# Antibody substitutions at the surface of a HigA-family antidote protein

The target is a HigA-family addiction module antidote protein from Verrucomicrobiae, possibly a single domain of it. The site is largely helical, with charged and nonpolar side chains beside short loops. The binder is an antibody Fv. No design was made or assayed: all structures and binding outcomes are computed.

Target sequence: MNLKTNPAAGLIHDELEARGIAASRAAEGMHIPRSRLSDIFGGRKGVSVDTALRIERYLGISASLLMRLQADFDLSKATREKGAELKRTIKPLTV

Starting Fv: VH: EVQLQQSGAEIVRSGASVKLSCAASGFSSDRLYIHWVKQRPEQGLEWIGWIALFNGMTAYAPKFQGKATMTADTSSNTAYLQLSRLTSEDTAVYFCNGRQLIGGGILIDYWGQGTTLTVSS VL: DVLMTQTPLSLPVSLGDQASISCRSSQSLLDDEGNTFLEWYLQKPGQSPKLLIYKASNRYSGVPDRFSGSGSGTDFTLKISRVEAEDLGVYYCFQTYDGRFTFGGGTKLEIK

Modelled complex:
Amino acid sequence: MNLKTNPAAGLIHDELEARGIAASRAAEGMHIPRSRLSDIFGGRKGVSVDTALRIERYLGISASLLMRLQADFDLSKATREKGAELKRTIKPLTV
Amino acid sequence: EVQLQQSGAEIVRSGASVKLSCAASGFSSDRLYIHWVKQRPEQGLEWIGWIALFNGMTAYAPKFQGKATMTADTSSNTAYLQLSRLTSEDTAVYFCNGRQLIGGGILIDYWGQGTTLTVSS
Amino acid sequence: DVLMTQTPLSLPVSLGDQASISCRSSQSLLDDEGNTFLEWYLQKPGQSPKLLIYKASNRYSGVPDRFSGSGSGTDFTLKISRVEAEDLGVYYCFQTYDGRFTFGGGTKLEIK
């Protein structure tokens, strides 16, 4: 799995655009700083559980789906950054 | 392949209600928005509202609040538009428009064939 | 409410001409991310509308490159570099900003 951008962030952005909702209005409606949404869209932050729950309330997007997409991204990034070292240092169990 | 199949033409008495349907198939994602659009004879387009087919959330143009009710059946992937207390002003073609966005662009923008509603006195 | 004003109401042309259609919004359609929530549709006689342009300047899939959109903020233009018979019909601008969607009144492109 090689995810270069966060699919959770992409989904949130696409759903706001589909509804015509500006990021600033959405941040106000979810009671979060505007900087949080811009950081998520810019790739500087992931989607936290708290933010996923607020998005579910505001947009009706499953928080579970958002957290799964976020986990896929975190796993892809960690594999790129740590994968070779883990492969060198941890051997598959042989039974 | 993408399809939006709208219900057939209706002739309905003034004061009654009608329910129009728009059945979606062939879309690659279940994140489909259905917009309803009214066009009176020889007139322009009017946006009624959208419904998110995957969770039933809606938004309405102010002019149509109280006139129009949008619902969805997720098991049949069908959107419905109910119009109440019909008058001659409701005589129009009603389109459904299916939209899906991905990556900041429009992946799908597809229109049903339209349903002609005639309100008789 | 976002009012969308289209000019002209009717645009007579000869085939092969360039055509230019204007749309003005009562408020800016530009967000802080640089996105402009303006679309163009063509409705040919007896047909459903078809999307031509989204986000002011992006051609939708399958739309010929003789169609181009421009503008930002409140003033928008659709240009057709060489009008063909299949381009005749009514053109609508459509704003999708602020959760309330609004069509312009339409511009009829027709033969002189």

Numbering is sequential along each chain. Antibody residues are labelled heavy-chain or light-chain, and each candidate is built from, and compared with, the best design so far, called the incumbent.

## 1. Heavy-chain L101I and light-chain Y97I

Heavy-chain L101, in CDR-H3, rests against target E17 and A18, while light-chain Y97, in CDR-L3, touches target A22. With isoleucine at both positions, the candidate scores above the starting design and becomes the incumbent.

Heavy-chain I101 keeps leucine's contacts and adds target D14, whereas light-chain I97 only grazes target G20. A β-branched side chain may fit this helix face better, though neither substitution is tested alone.

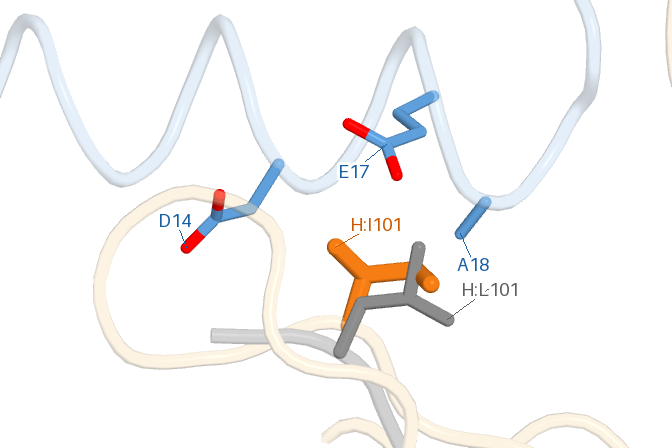
Heavy-chain L101I beside target D14, E17 and A18, with the old side chain gray, the new one orange and target residues blue. Here and below, any dashes link polar atoms that lie close in one sampled model; some don't hold up in repeat predictions, and the text doesn't count them.

## 2. Heavy-chain G103R and G104A, light-chain K55R

Both heavy-chain glycines hydrogen-bond through their backbones to target D14, and light-chain K55, in CDR-L2, forms a salt bridge with target E17. Computed binding goes down sharply with these substitutions.

Light-chain R55 preserves the salt bridge. Heavy-chain R103, however, bonds instead to target T5 and the N6 backbone, and heavy-chain A104 scarcely reaches D14. The lost backbone bonds to that carboxylate are the likeliest cost.

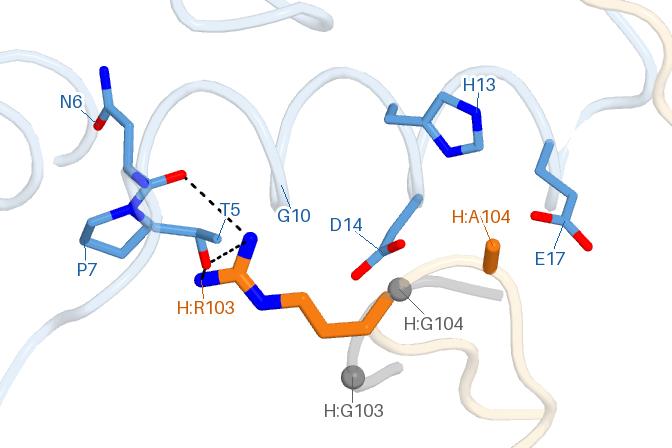
Heavy-chain G103R and G104A, with target residues including T5, N6 and D14.

## 3. Heavy-chain Y33W and G103L

Heavy-chain Y33, in CDR-H1, hydrogen-bonds to target E15 and R19 and lies against both, as well as A18. Heavy-chain G103 binds target D14 through its backbone. The candidate ranks far lower than the incumbent.

No reliable pose emerges. Tryptophan lacks tyrosine's hydroxyl and leucine adds bulk to the loop, so either could be responsible.

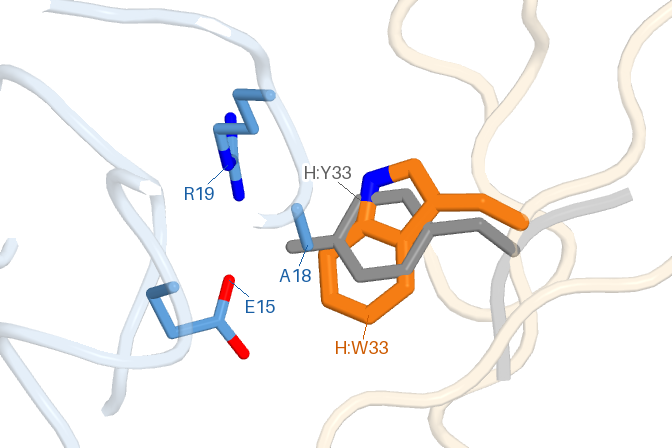
Heavy-chain Y33W with target E15, A18 and R19.

## 4. Light-chain F37N and K55Y

Both positions meet target E17: light-chain F37, in CDR-L1, through its ring, and light-chain K55 through its charge. The candidate is predicted to bind much more weakly.

Light-chain N37 makes no stable contact, while light-chain Y55 touches and hydrogen-bonds to E17. Heavy-chain G105 also loses its backbone bond to target D14. New contacts elsewhere, including a salt bridge from heavy-chain R31 to D14, apparently cannot replace the ring and countercharge around E17.

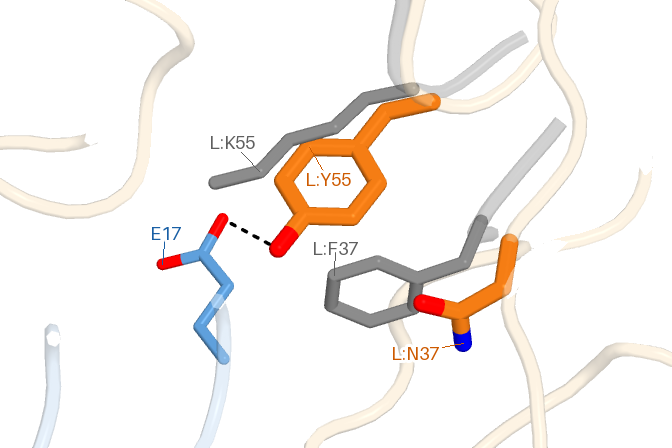
Light-chain F37N and K55Y around target E17.

## 5. Light-chain F37D and G99R

Light-chain F37 covers target E17, and light-chain G99, in CDR-L3, forms a backbone-to-backbone hydrogen bond with target G20. This pair of substitutions scores far below the incumbent.

Light-chain D37 has no lasting contact. Light-chain R99 gives up the backbone bond and lies against target I21 and R25, bringing positive charges together. Heavy-chain R31 switches its salt bridge from target E15 to D14. Repulsion and lost contacts probably both contribute.

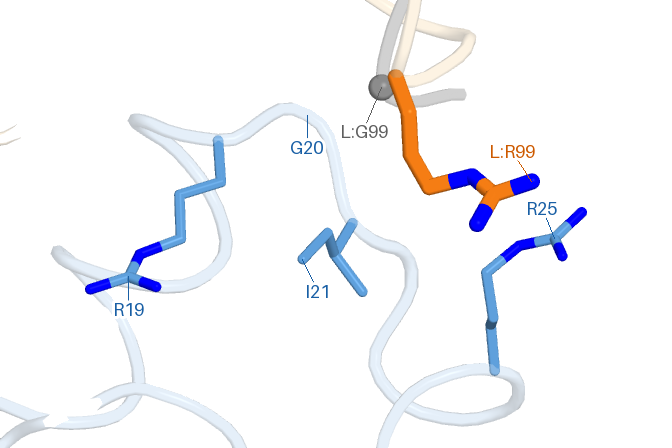
Light-chain G99R near target R19, G20, I21 and R25.

## 6. Heavy-chain G103T and light-chain F37G

These substitutions replace a backbone partner of target D14 and the ring beside target E17. The result is predicted to bind far worse.

Neither new residue holds a contact, and heavy-chain G104 and G105 also release D14. Branching at heavy-chain position 103 may distort the whole turn, although removing the light-chain ring could contribute too.

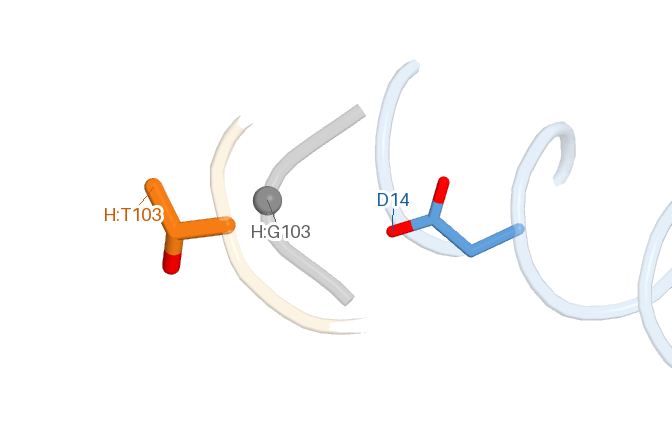
Heavy-chain G103T beside target D14.

## 7. Heavy-chain Y33V, light-chain E33Q and F101A

Heavy-chain Y33 spans target E15, A18 and R19. Light-chain E33 touches and hydrogen-bonds to target H13, and light-chain F101 leans on R19. Computed binding goes down by a large margin.

The pose shifts. Heavy-chain V33 still touches A18 and R19 but makes no hydrogen bonds, light-chain Q33 moves to target S38, and light-chain A101 loses contact. Despite new bonds to the target backbone elsewhere, stripping aromatic rings from around R19 plausibly unseats the antibody.

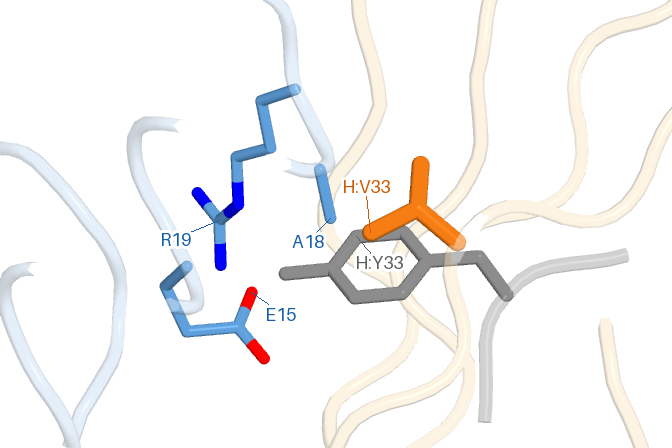
Heavy-chain Y33V with target E15, A18 and R19.

## 8. Light-chain F101Y

This substitution adds only a hydroxyl to the CDR-L3 ring that lies against target R19. The candidate ranks far lower.

The complex cannot be modelled with confidence, so contacts offer no explanation. There may be no room or bonding partner for the hydroxyl, but in any case the loss belongs to this one substitution.

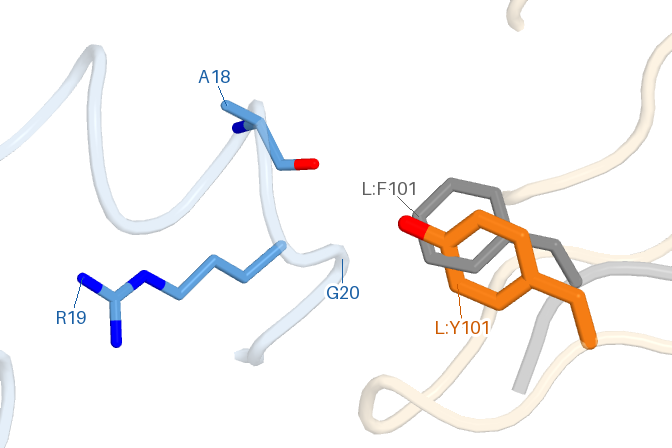
Light-chain F101Y near target A18, R19 and G20.

## 9. Heavy-chain Y33R and M57Y

Heavy-chain Y33 bonds to target E15 and R19, while heavy-chain M57, in CDR-H2, makes a nonpolar contact with target L59. With both replaced, the Fv is predicted to bind far more weakly.

Its placement is uncertain. Arginine could pair with E15 but would also approach the positive R19, and tyrosine is less adaptable than methionine. Either explanation remains conjecture.

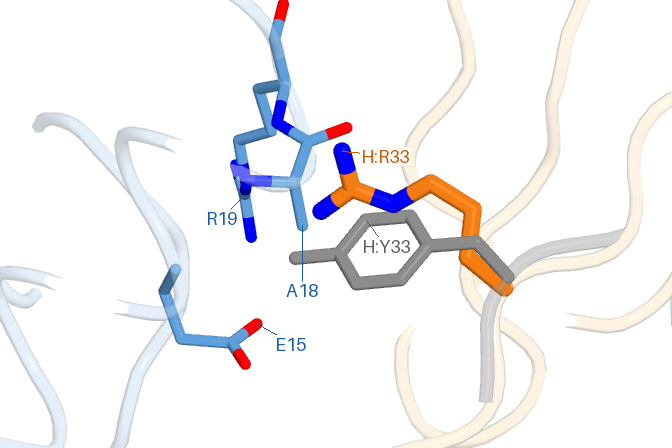
Heavy-chain Y33R overlaid on the incumbent's pose, with target E15, A18 and R19.

## 10. Heavy-chain R31W

Heavy-chain R31, in CDR-H1, touches target L11 and E15 and forms a salt bridge with the latter. Computed binding goes up with tryptophan, and the substitution is carried forward.

Heavy-chain W31 still touches L11 and E15 and now reaches target I61 and L65. Covering this hydrophobic patch with an indole appears to be worth more than the salt bridge, perhaps because water competes for charged groups at a protein surface.

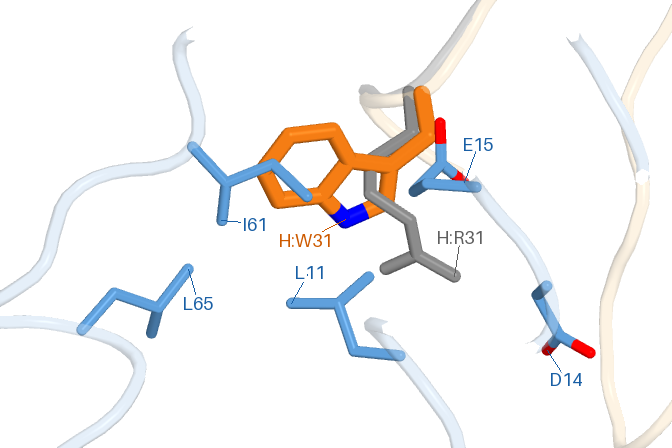
Heavy-chain R31W among target L11, D14, E15, I61 and L65.

## 11. Heavy-chain I101V, G104Y and I106K

Within CDR-H3, heavy-chain I101 touches target D14, E17 and A18, heavy-chain G104 bonds to D14 through its backbone, and heavy-chain I106 has no stable contact. The candidate is predicted to bind more tightly, and all three substitutions enter the incumbent.

Heavy-chain V101 keeps the same partners, and heavy-chain K106 stays off the target. Heavy-chain Y104 retains the backbone bond while laying its ring against target G10 and H13, although light-chain E33 loses its packing with H13. A glycine leaves a helix surface open to a flat ring, making Y104 a plausible but unisolated source of the gain.

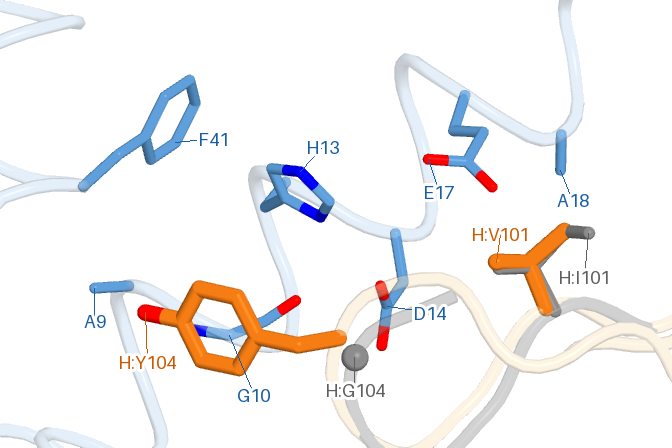
Heavy-chain I101V and G104Y, with target residues including G10, H13, D14, E17 and A18.

## 12. Light-chain T96A

Light-chain T96, in CDR-L3, only brushes target G20. The alanine candidate ranks about level with the incumbent, which is retained.

Light-chain A96 is equally marginal, and a new contact between heavy-chain Y104 and target F41 brings no evident benefit. The threonine side chain seems to contribute little.

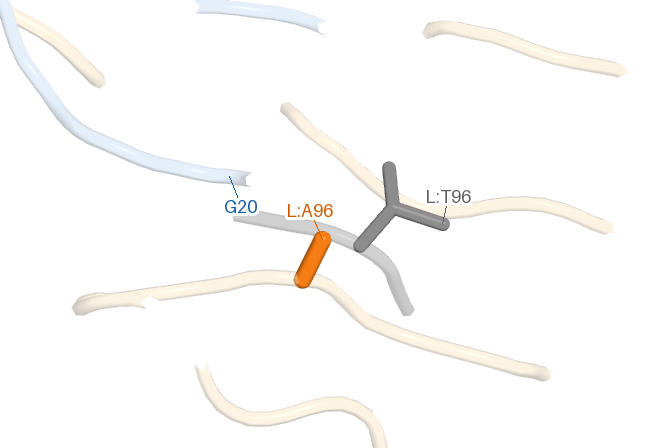
Light-chain T96A beside target G20.

## 13. Heavy-chain I102L, light-chain D32E and F37E

Heavy-chain I102 makes marginal contact with target D14. Light-chain D32 hydrogen-bonds to target S24 and to the backbone of A23 and S24, and light-chain F37 rests on target E17. The candidate scores below the incumbent.

Heavy-chain L102 remains peripheral, and light-chain E32 keeps the hydrogen bonds while adding packing with S24. Light-chain E37 puts a negative charge near E17 in place of the ring, the most likely cause of the decline.

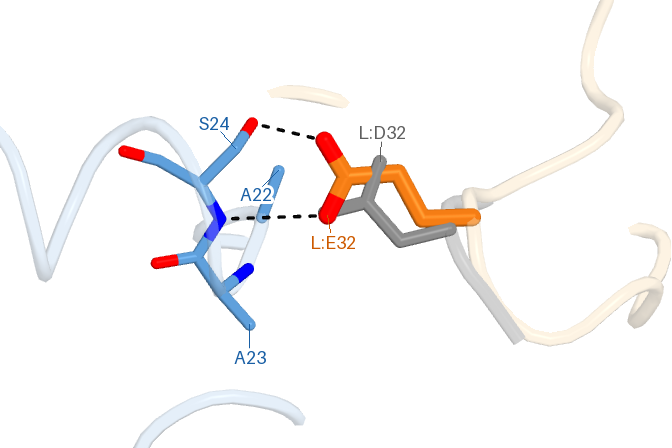
Light-chain D32E with target A22, A23 and S24.

## 14. Heavy-chain G103P, light-chain E33G and T96V

Heavy-chain G103 binds target D14, light-chain E33 bonds to target H13 while sitting near the like-charged E17, and light-chain T96 skims target G20. The new combination is predicted to bind much worse.

The antibody moves: heavy-chain P103 meets target L69, and heavy-chain W31 leaves target L11 and L65. Light-chain G33 and V96 make only glancing contacts. Proline has no amide hydrogen to offer D14, which may explain the displacement, though the H13 bond is lost too.

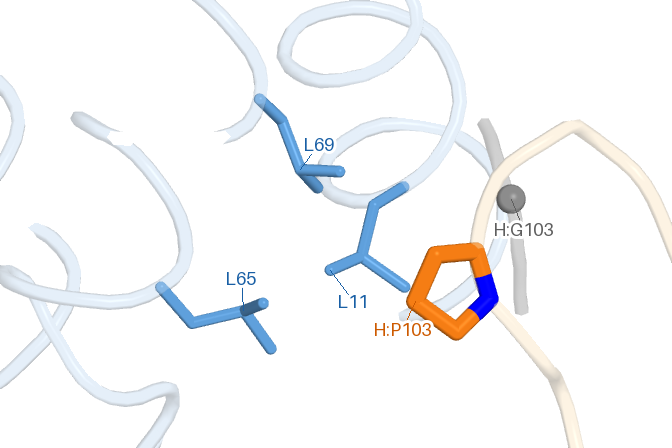
Heavy-chain G103P with target L11, L65 and L69, the incumbent overlaid on the candidate's pose.

## 15. Heavy-chain Y104R, light-chain K55Y and G99L

Heavy-chain Y104 covers target G10 and H13 and bonds to D14. Light-chain K55 pairs with target E17, and light-chain G99 with the target G20 backbone. The candidate falls far below the incumbent in rank.

No dependable pose is found. A ring contact, a salt bridge and a backbone bond are all put at risk together, and their effects cannot be separated.

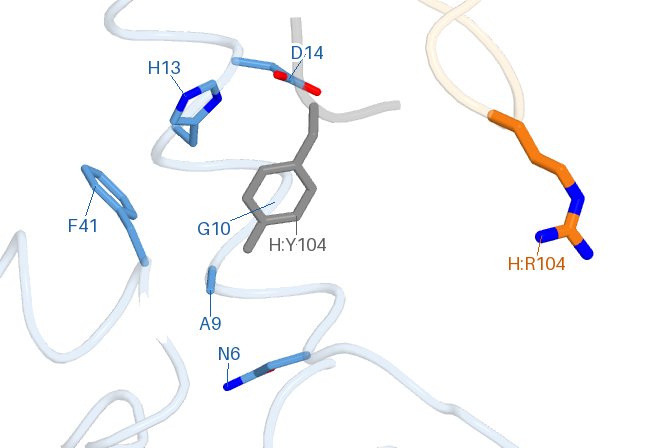
Heavy-chain Y104R overlaid on the incumbent's pose, with target residues including G10, H13 and D14.

## What the predictions favor

The best design overall is candidate 11, carrying heavy-chain R31W, L101V, G104Y and I106K with light-chain Y97I. It is predicted to bind far better than the starting Fv, and its interface is modelled with confidence.

Final Fv: VH: EVQLQQSGAEIVRSGASVKLSCAASGFSSDWLYIHWVKQRPEQGLEWIGWIALFNGMTAYAPKFQGKATMTADTSSNTAYLQLSRLTSEDTAVYFCNGRQVIGYGKLIDYWGQGTTLTVSS VL: DVLMTQTPLSLPVSLGDQASISCRSSQSLLDDEGNTFLEWYLQKPGQSPKLLIYKASNRYSGVPDRFSGSGSGTDFTLKISRVEAEDLGVYYCFQTIDGRFTFGGGTKLEIK

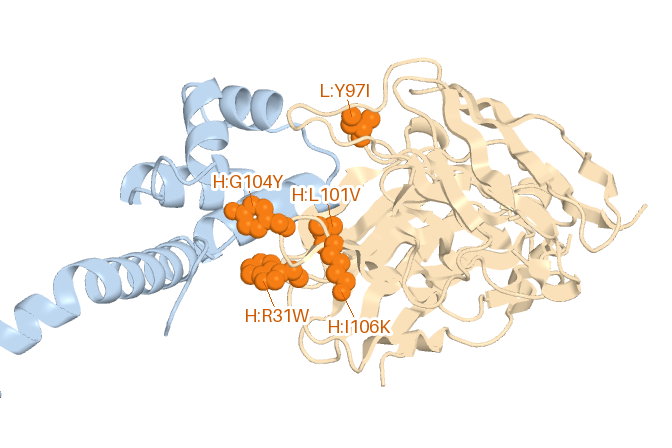
The final complex, with the target pale blue, the binder pale orange and side chains that differ from the start as orange spheres.

The predictions favor a large aromatic at heavy-chain position 31 over target L11, I61 and L65, with heavy-chain M57 against L59. Target R19 is best served by its aromatic surroundings: heavy-chain Y33, which also bonds to E15, heavy-chain W50 and light-chain F101. Target D14 takes backbone hydrogen bonds from heavy-chain positions 103 to 105, where the favored pattern is glycine, tyrosine, glycine. A compact branched side chain suits heavy-chain position 101.

Target E17 favors the ring of light-chain F37 and the positive charge of light-chain K55. Light-chain G99 pairs with the target G20 backbone, while light-chain D32 and E33 hydrogen-bond to target S24 and H13.

The changes to avoid are tyrosine at light-chain position 101, side chains at heavy-chain position 103 or light-chain position 99, loss of heavy-chain Y33 or light-chain F37, and like charges near target E17 or R25. Only the first of these is shown in isolation; the others are inferred from combined substitutions.